# Fitting a nanobody to a Streptomyces nucleotidyltransferase domain protein

How does a binder hold a surface that is mostly nonpolar, yet interrupted by acidic side chains and exposed backbone? Hydrophobic patches need a close fit, while polar groups need partners to replace the water they lose. That is the problem posed by this site, a helix, a strand and neighboring loops on a nucleotidyltransferase domain-containing protein from Streptomyces. Every structure and binding outcome here is computed rather than measured.

Target sequence: MTPTLVDPHAVPAVLRPYFTELVRRTHRLCGARLVSVVAVGSVALGDYRHGRSDVDVTVVLDGPPPASLLLDLAAELAHPALPCPAAGLELAVYDVGFAARPSGDAGYLLDLNTGPLLPFAGQVAGADAP

Starting nanobody: QVQLQESGGGLVQTGGSLRLSCKASGRTSNILDMAWSRQAPGKQREFVASIVLRTGSPYYSGSVKGRFTVSRDNAKETVYLQMNDLKPEDSAVYYCAANIPFPGRSRKGSYDYWGRGTQVTVSS

Numbering runs sequentially along each chain, with no antibody scheme. Each step swaps binder residues in the parent sequence, meaning the best design so far.

## Step 1: T55I

Is T55I a good or a bad idea for predicted binding? A bad one, as it drops. In CDR2, threonine only grazes the target's A75, whereas isoleucine packs against it. But the binder shifts, and although it makes new contacts elsewhere, its Y59 loses the target's P116 and its P101 loses the target's L71. These losses may outweigh the gains. The parent stays.

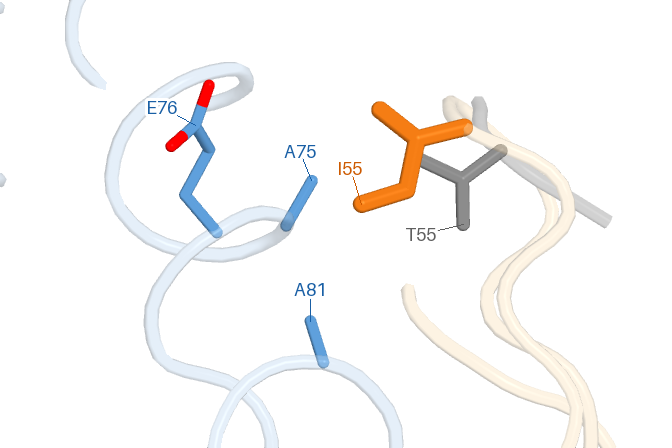
T55I near target A75, E76 and A81, with the old side chain gray, the new one orange and target residues blue. The close-ups each come from a single predicted structure, whose polar contacts are dashed; only those that persist from model to model count as bonds in the text.

## Step 2: Y111W

Is the Y111W variant predicted to bind more tightly or more loosely than the parent? Much more loosely. This CDR3 tyrosine lies against the target's P119 and F120, and with tryptophan no reliable pose emerges. Proline and phenylalanine make good partners for an aromatic ring, but the larger indole may not fit.

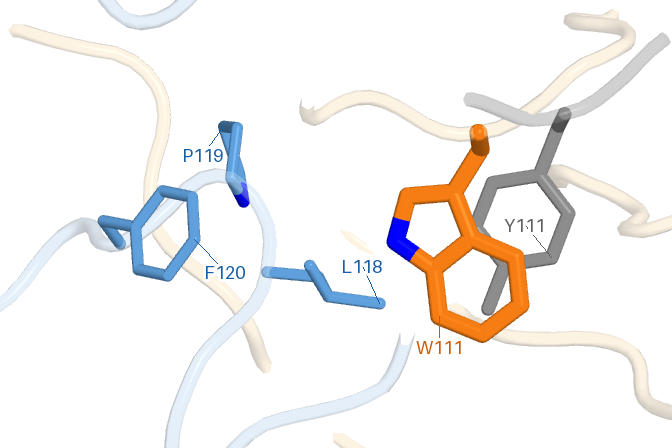
Y111W beside target L118, P119 and F120.

## Step 3: Y59R

Does Y59R weaken or strengthen the modelled grip? It weakens it greatly. The CDR2 tyrosine rests on the target's H79 and P116 and hydrogen-bonds to the backbone of the latter. With arginine, the binder cannot be placed with confidence. A flexible, charged chain is probably a poor substitute for a ring here.

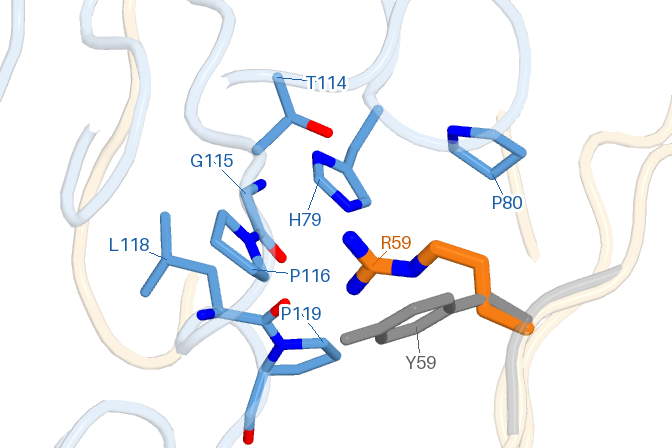
Y59R, laid onto the earlier design's pose, near target H79, P80, P116 and P119.

## Step 4: Y59R/P101L/R107V

Is Y59R/P101L/R107V an improvement or a regression in predicted binding? A large regression, with no dependable pose. In the parent's CDR3, P101 touches the target's L71 and L110 and shares a backbone hydrogen bond with its D111, while R107 merely brushes the target's D128. Y59R is damaging alone, so we learn little about the other swaps.

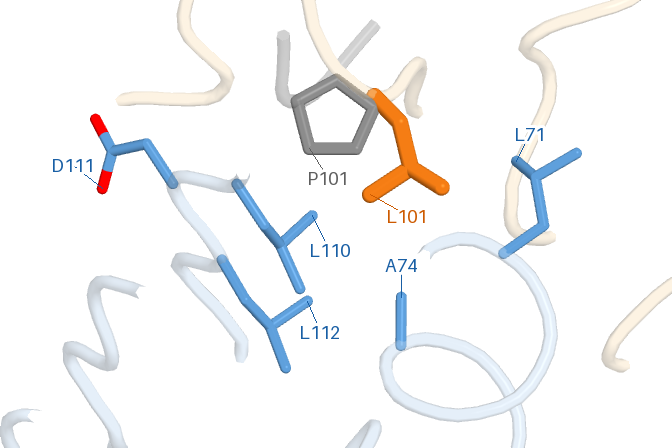
P101L among target L71, A74, L110, D111 and L112.

## Step 5: R54Q/P103I/Y111I

Does R54Q/P103I/Y111I improve computed binding? No, it is far worse, and the pose is uncertain. Glutamine removes the charge that CDR2's R54 pairs with the target's D72. Isoleucines replace the CDR3 proline lying on target Y108 and L109 and the tyrosine lying on target P119 and F120. Any of these could be responsible.

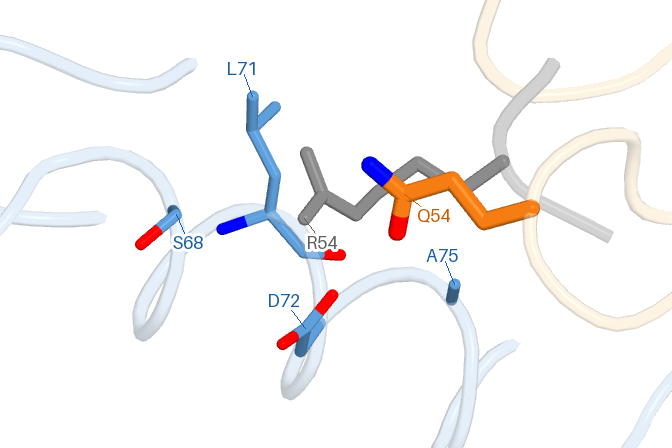
R54Q near target S68, L71, D72 and A75.

## Step 6: F102L

Is F102L good or bad for predicted binding? Neither, really, as it holds steady. The CDR3 phenylalanine contacts A67, L70 and L71 on the target's helix and L110 on its strand. Leucine keeps only L70 and L71, which suggests that covering these is enough and that the ring is optional. The parent keeps phenylalanine.

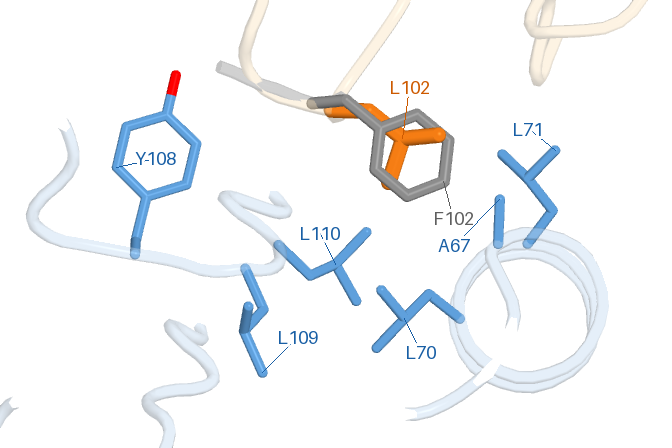
F102L against target A67, L70, L71 and L110.

## Step 7: N99Y

Does N99Y give a tighter or a looser modelled complex? A tighter one. This CDR3 asparagine has no lasting target contact, but tyrosine hydrogen-bonds to the backbone of the target's D111 and N113. Its longer reach probably lets it satisfy polar groups on the strand. The binder's K108 also gains a salt bridge to target D111. N99Y joins the parent sequence.

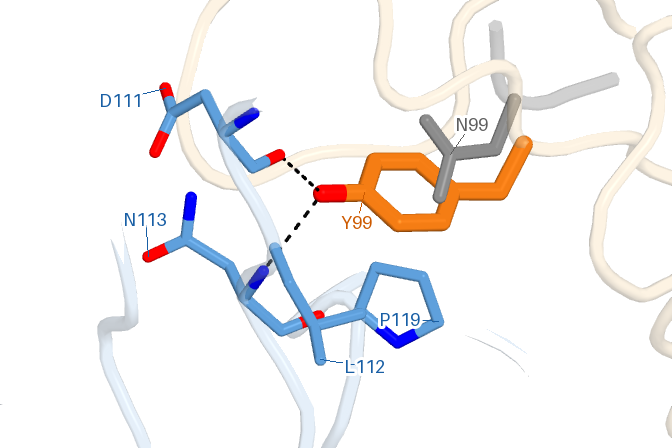
N99Y beside target D111, L112 and N113.

## Step 8: S110R

Is S110R expected to weaken or strengthen the hold on the target? To strengthen it. In CDR3, serine hardly reaches the target's P119, while arginine lies against its Q123 and forms a salt bridge with its D128. Length and charge plausibly both help. Nearby, the binder's K108 meets target Y108, and its G109 backbone hydrogen-bonds to target D111. S110R is carried forward.

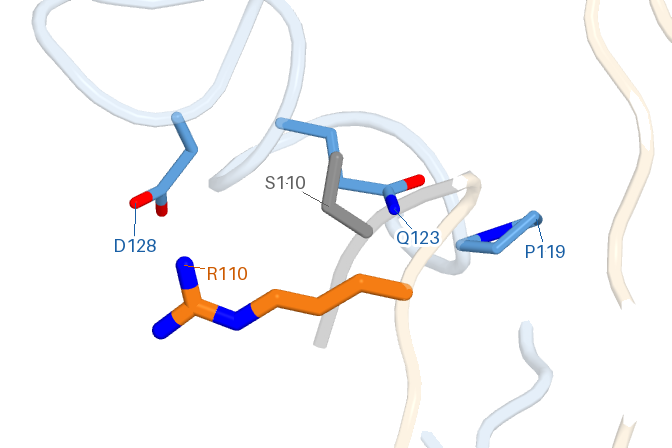
S110R near target P119, Q123 and D128.

## Step 9: D33E/T55I/S57A

Does D33E/T55I/S57A mark an advance or a setback in predicted binding? An advance, and all three swaps enter the parent. CDR1 position 33 makes no steady contact as either acid. In CDR2, I55 packs on the target's A75, and alanine takes over serine's contact with its P80.

The pose moves. The binder's F47, F102 and R105 engage target P119, A67 and D111 respectively, while its K108 and G109 lose their recent contacts. No single swap can take the credit. Since T55I hurts on its own in the starting design, its effect appears to depend on context.

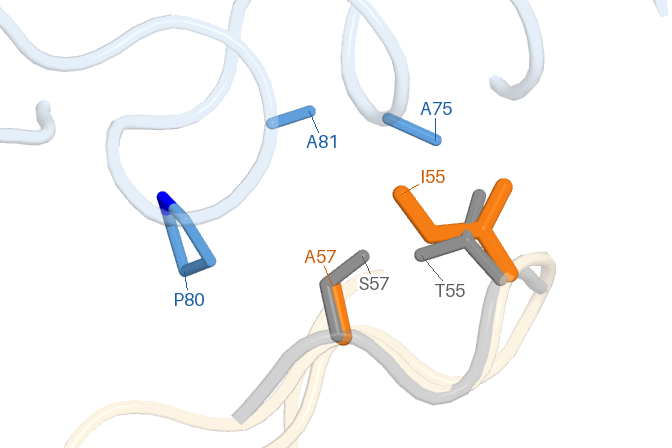
S57A and T55I near target A75, P80 and A81.

## Step 10: L32F/V52P/R107K

Does L32F/V52P/R107K raise predicted affinity? No, it falls steeply. In CDR1, phenylalanine extends leucine's contact with target A74 and A75 to L71, A78 and L112. In CDR2, proline gives up valine's hold on target A75 and P80, and the binder's R54, A57 and Y59 lose packing too. Lysine keeps R107's salt bridge to target D111 but leaves target Y108. A disturbed CDR2 is a plausible cause, though no swap is isolated.

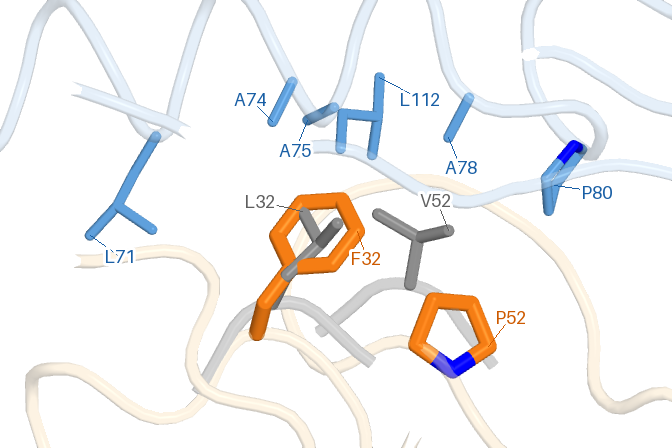
L32F and V52P near target L71, A74, A75, A78 and P80.

## Step 11: A57F

Is A57F a good or a bad move for modelled binding? A bad one, as it declines. Alanine touches the target's P80, and phenylalanine adds its A81. Elsewhere, the binder's Y59 gains target P80, but its F47 loses target P119 and its F102 loses target A67. Extra bulk at this edge may unsettle the rest of the interface.

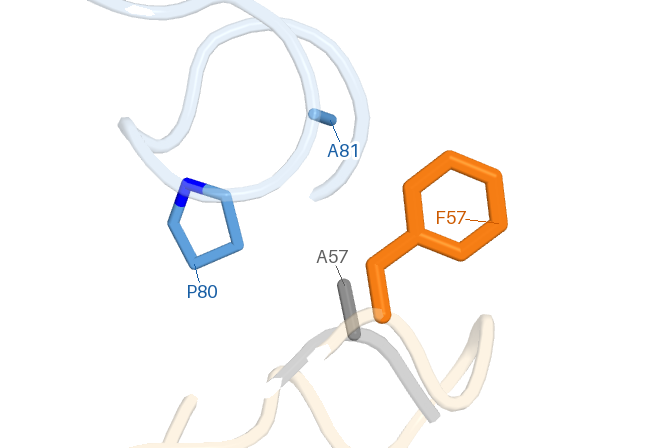
A57F beside target P80 and A81.

## Step 12: Y99R

Is Y99R computed to be a tighter or a looser binder? Far looser. Tyrosine bonds to the backbone of target D111 and N113 and, in this parent, packs on target L112. Arginine keeps only the N113 bond. The pose shifts, the binder's R105 loses its salt bridge, and its R110 loses the hydrogen bonds it now makes to target N113. Reach alone seems insufficient, and a rigid, uncharged ring with a polar tip suits this spot better.

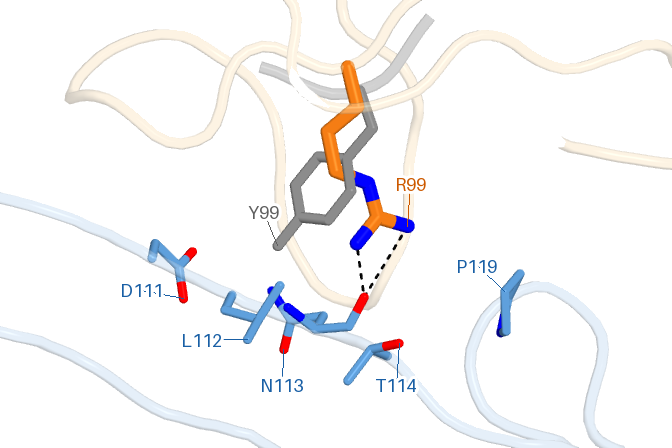
Y99R beside target D111, L112 and N113.

## Step 13: F102Y

Does F102Y loosen or firm up the predicted grip? It loosens it sharply. Phenylalanine nestles among target A67, L70, L71 and L110, but tyrosine only skims A67, L71 and L109. The binder shifts, and its F47, R54 and Y99 lose packing. Since leucine is tolerated here, the likely trouble is the added hydroxyl, which is costly to bury among nonpolar side chains.

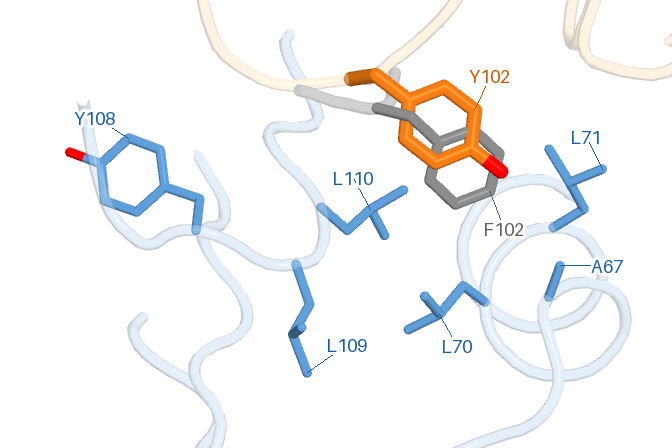
F102Y near target A67, L70, L71, L109 and L110.

## Step 14: Y59F

In predicted binding, is Y59F an improvement or a regression? Neither, as it performs on par. Phenylalanine loses the hydrogen bond to the target's P116 backbone but still packs on H79 and P116. Taken with the arginine result, this suggests that the ring matters more than the hydroxyl. The parent keeps tyrosine.

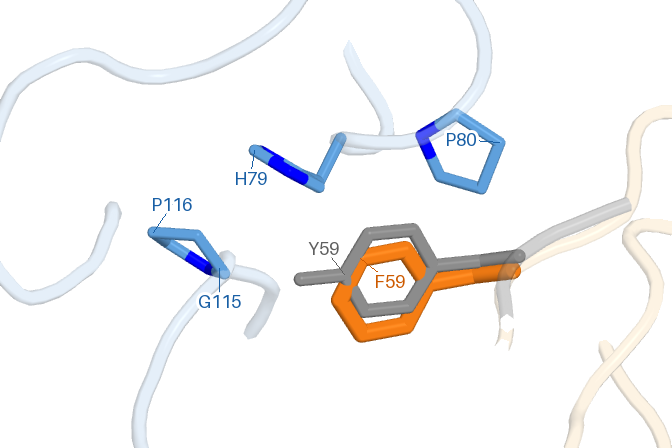
Y59F near target H79, P80 and P116.

## Step 15: Y59N/P101N/R105Y

Is Y59N/P101N/R105Y expected to bind better? No, much worse. N59 leaves target H79 and P116 for P80. N101 hydrogen-bonds to the target's D111 backbone but lacks proline's packing on L71 and L110. In CDR3, Y105 trades the salt bridge with target D111 for a glancing touch. The pose moves, and the binder's Y99 and F102 also lose packing. The blame cannot be divided among these swaps.

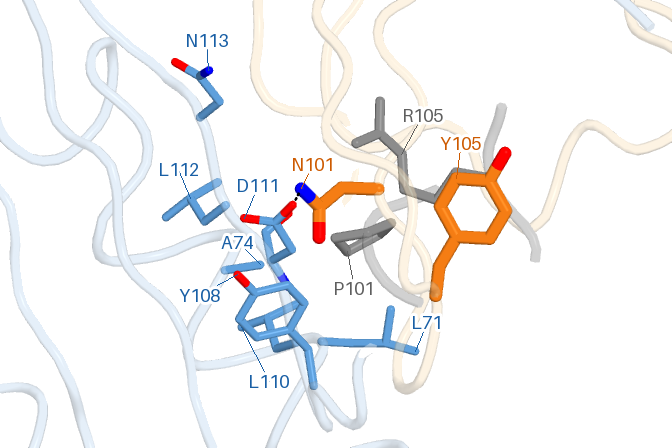
P101N and R105Y near target L71, Y108, L110 and D111.

## Step 16: R54F

Is R54F a good or a bad idea for computed binding? A very bad one, leaving no trustworthy pose. Arginine lies along the target's helix at L71 and A75 and ends in a salt bridge with D72. Phenylalanine offers nonpolar surface but nothing for the acid, which probably explains the loss.

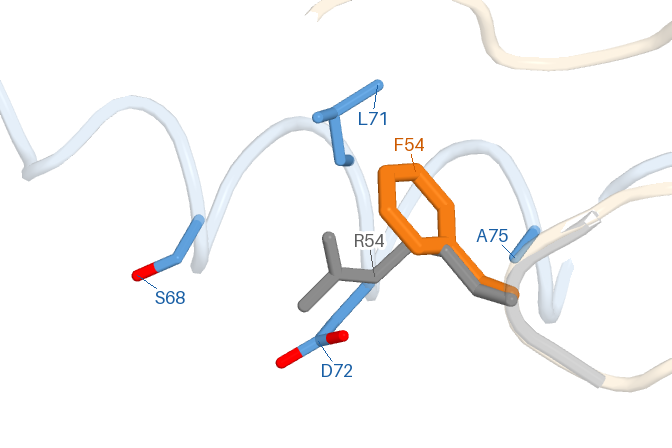
R54F, laid onto the earlier design's pose, near target S68, L71, D72 and A75.

## Step 17: D112F

Does D112F make the predicted complex tighter or looser? Looser. This CDR3 aspartate has no stable target contact, and phenylalanine reaches the target's P119. However, the binder shifts, and its Y99, F102 and R105 lose contacts with target L112, A67 and D111 respectively. The new contact seems to cost more than it brings.

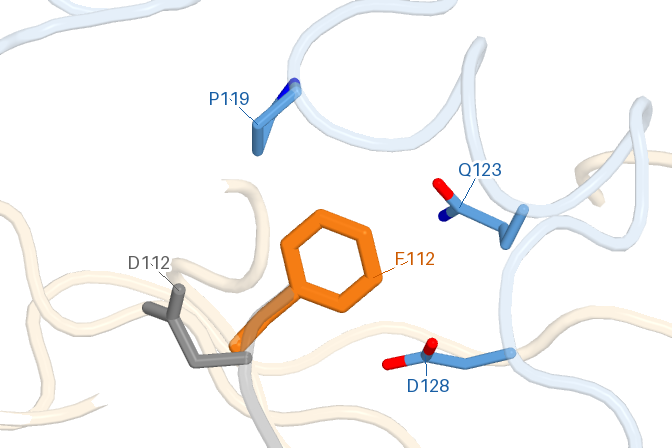
D112F near target P119, Q123 and D128.

## Step 18: L32F/P58S/K108R

Does L32F/P58S/K108R weaken or strengthen the modelled hold? It weakens it severely. F32 adds target L71 and L112 to leucine's contacts. CDR2 position 58 loses a faint touch on target P80, and CDR3 position 108 exchanges a faint touch on target Q123 for one on A127. The binder's R107 gains a hydrogen bond to target Y108, while its V52 loses target P80 and its R110 loses a bond to target N113. These modest changes do not readily explain so large a drop.

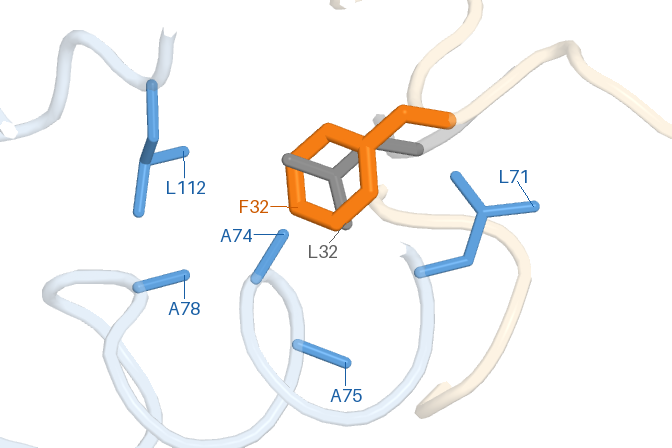
L32F among target L71, A74, A75, A78 and L112.

## What this target wants

The best design is the one from step 9, carrying D33E/T55I/S57A/N99Y/S110R. It has a confidently modelled interface and is predicted to bind far better than the starting nanobody.

Final sequence: QVQLQESGGGLVQTGGSLRLSCKASGRTSNILEMAWSRQAPGKQREFVASIVLRIGAPYYSGSVKGRFTVSRDNAKETVYLQMNDLKPEDSAVYYCAAYIPFPGRSRKGRYDYWGRGTQVTVSS

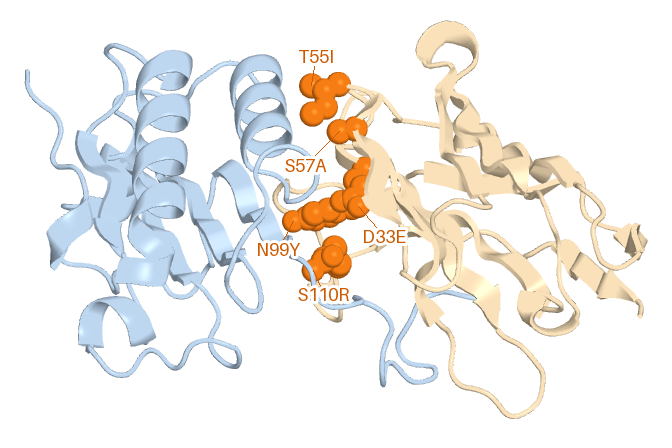
The whole final complex, with the target pale blue, the binder pale orange and side chains that differ from the start as orange spheres.

Along the target's helix, the predictions favor a nonpolar side chain at binder position 102, either phenylalanine or leucine, and arginine at 54 to meet target D72. Along the strand, they favor tyrosine at binder position 99 for backbone hydrogen bonds and arginine at 110, which ends up against target N113, T114 and P119. The binder's P101 packs between helix and strand, and its R105 and R107 pair with target D111, though none of these is tested alone.

On the target's loops, the predictions favor tyrosine or phenylalanine at binder position 59, against target H79 and P116. They also favor keeping the binder's Y111, which covers target P119 and F120 together with framework F47.

They argue against a hydroxyl on the binder's ring at 102, arginine at 59 or 99, tryptophan at 111, and phenylalanine at 54, 57 or 112. Phenylalanine at 32 is suspect, but appears only in combinations. Above all, they favor new contacts that leave the binder's hold on the helix, strand and loops intact.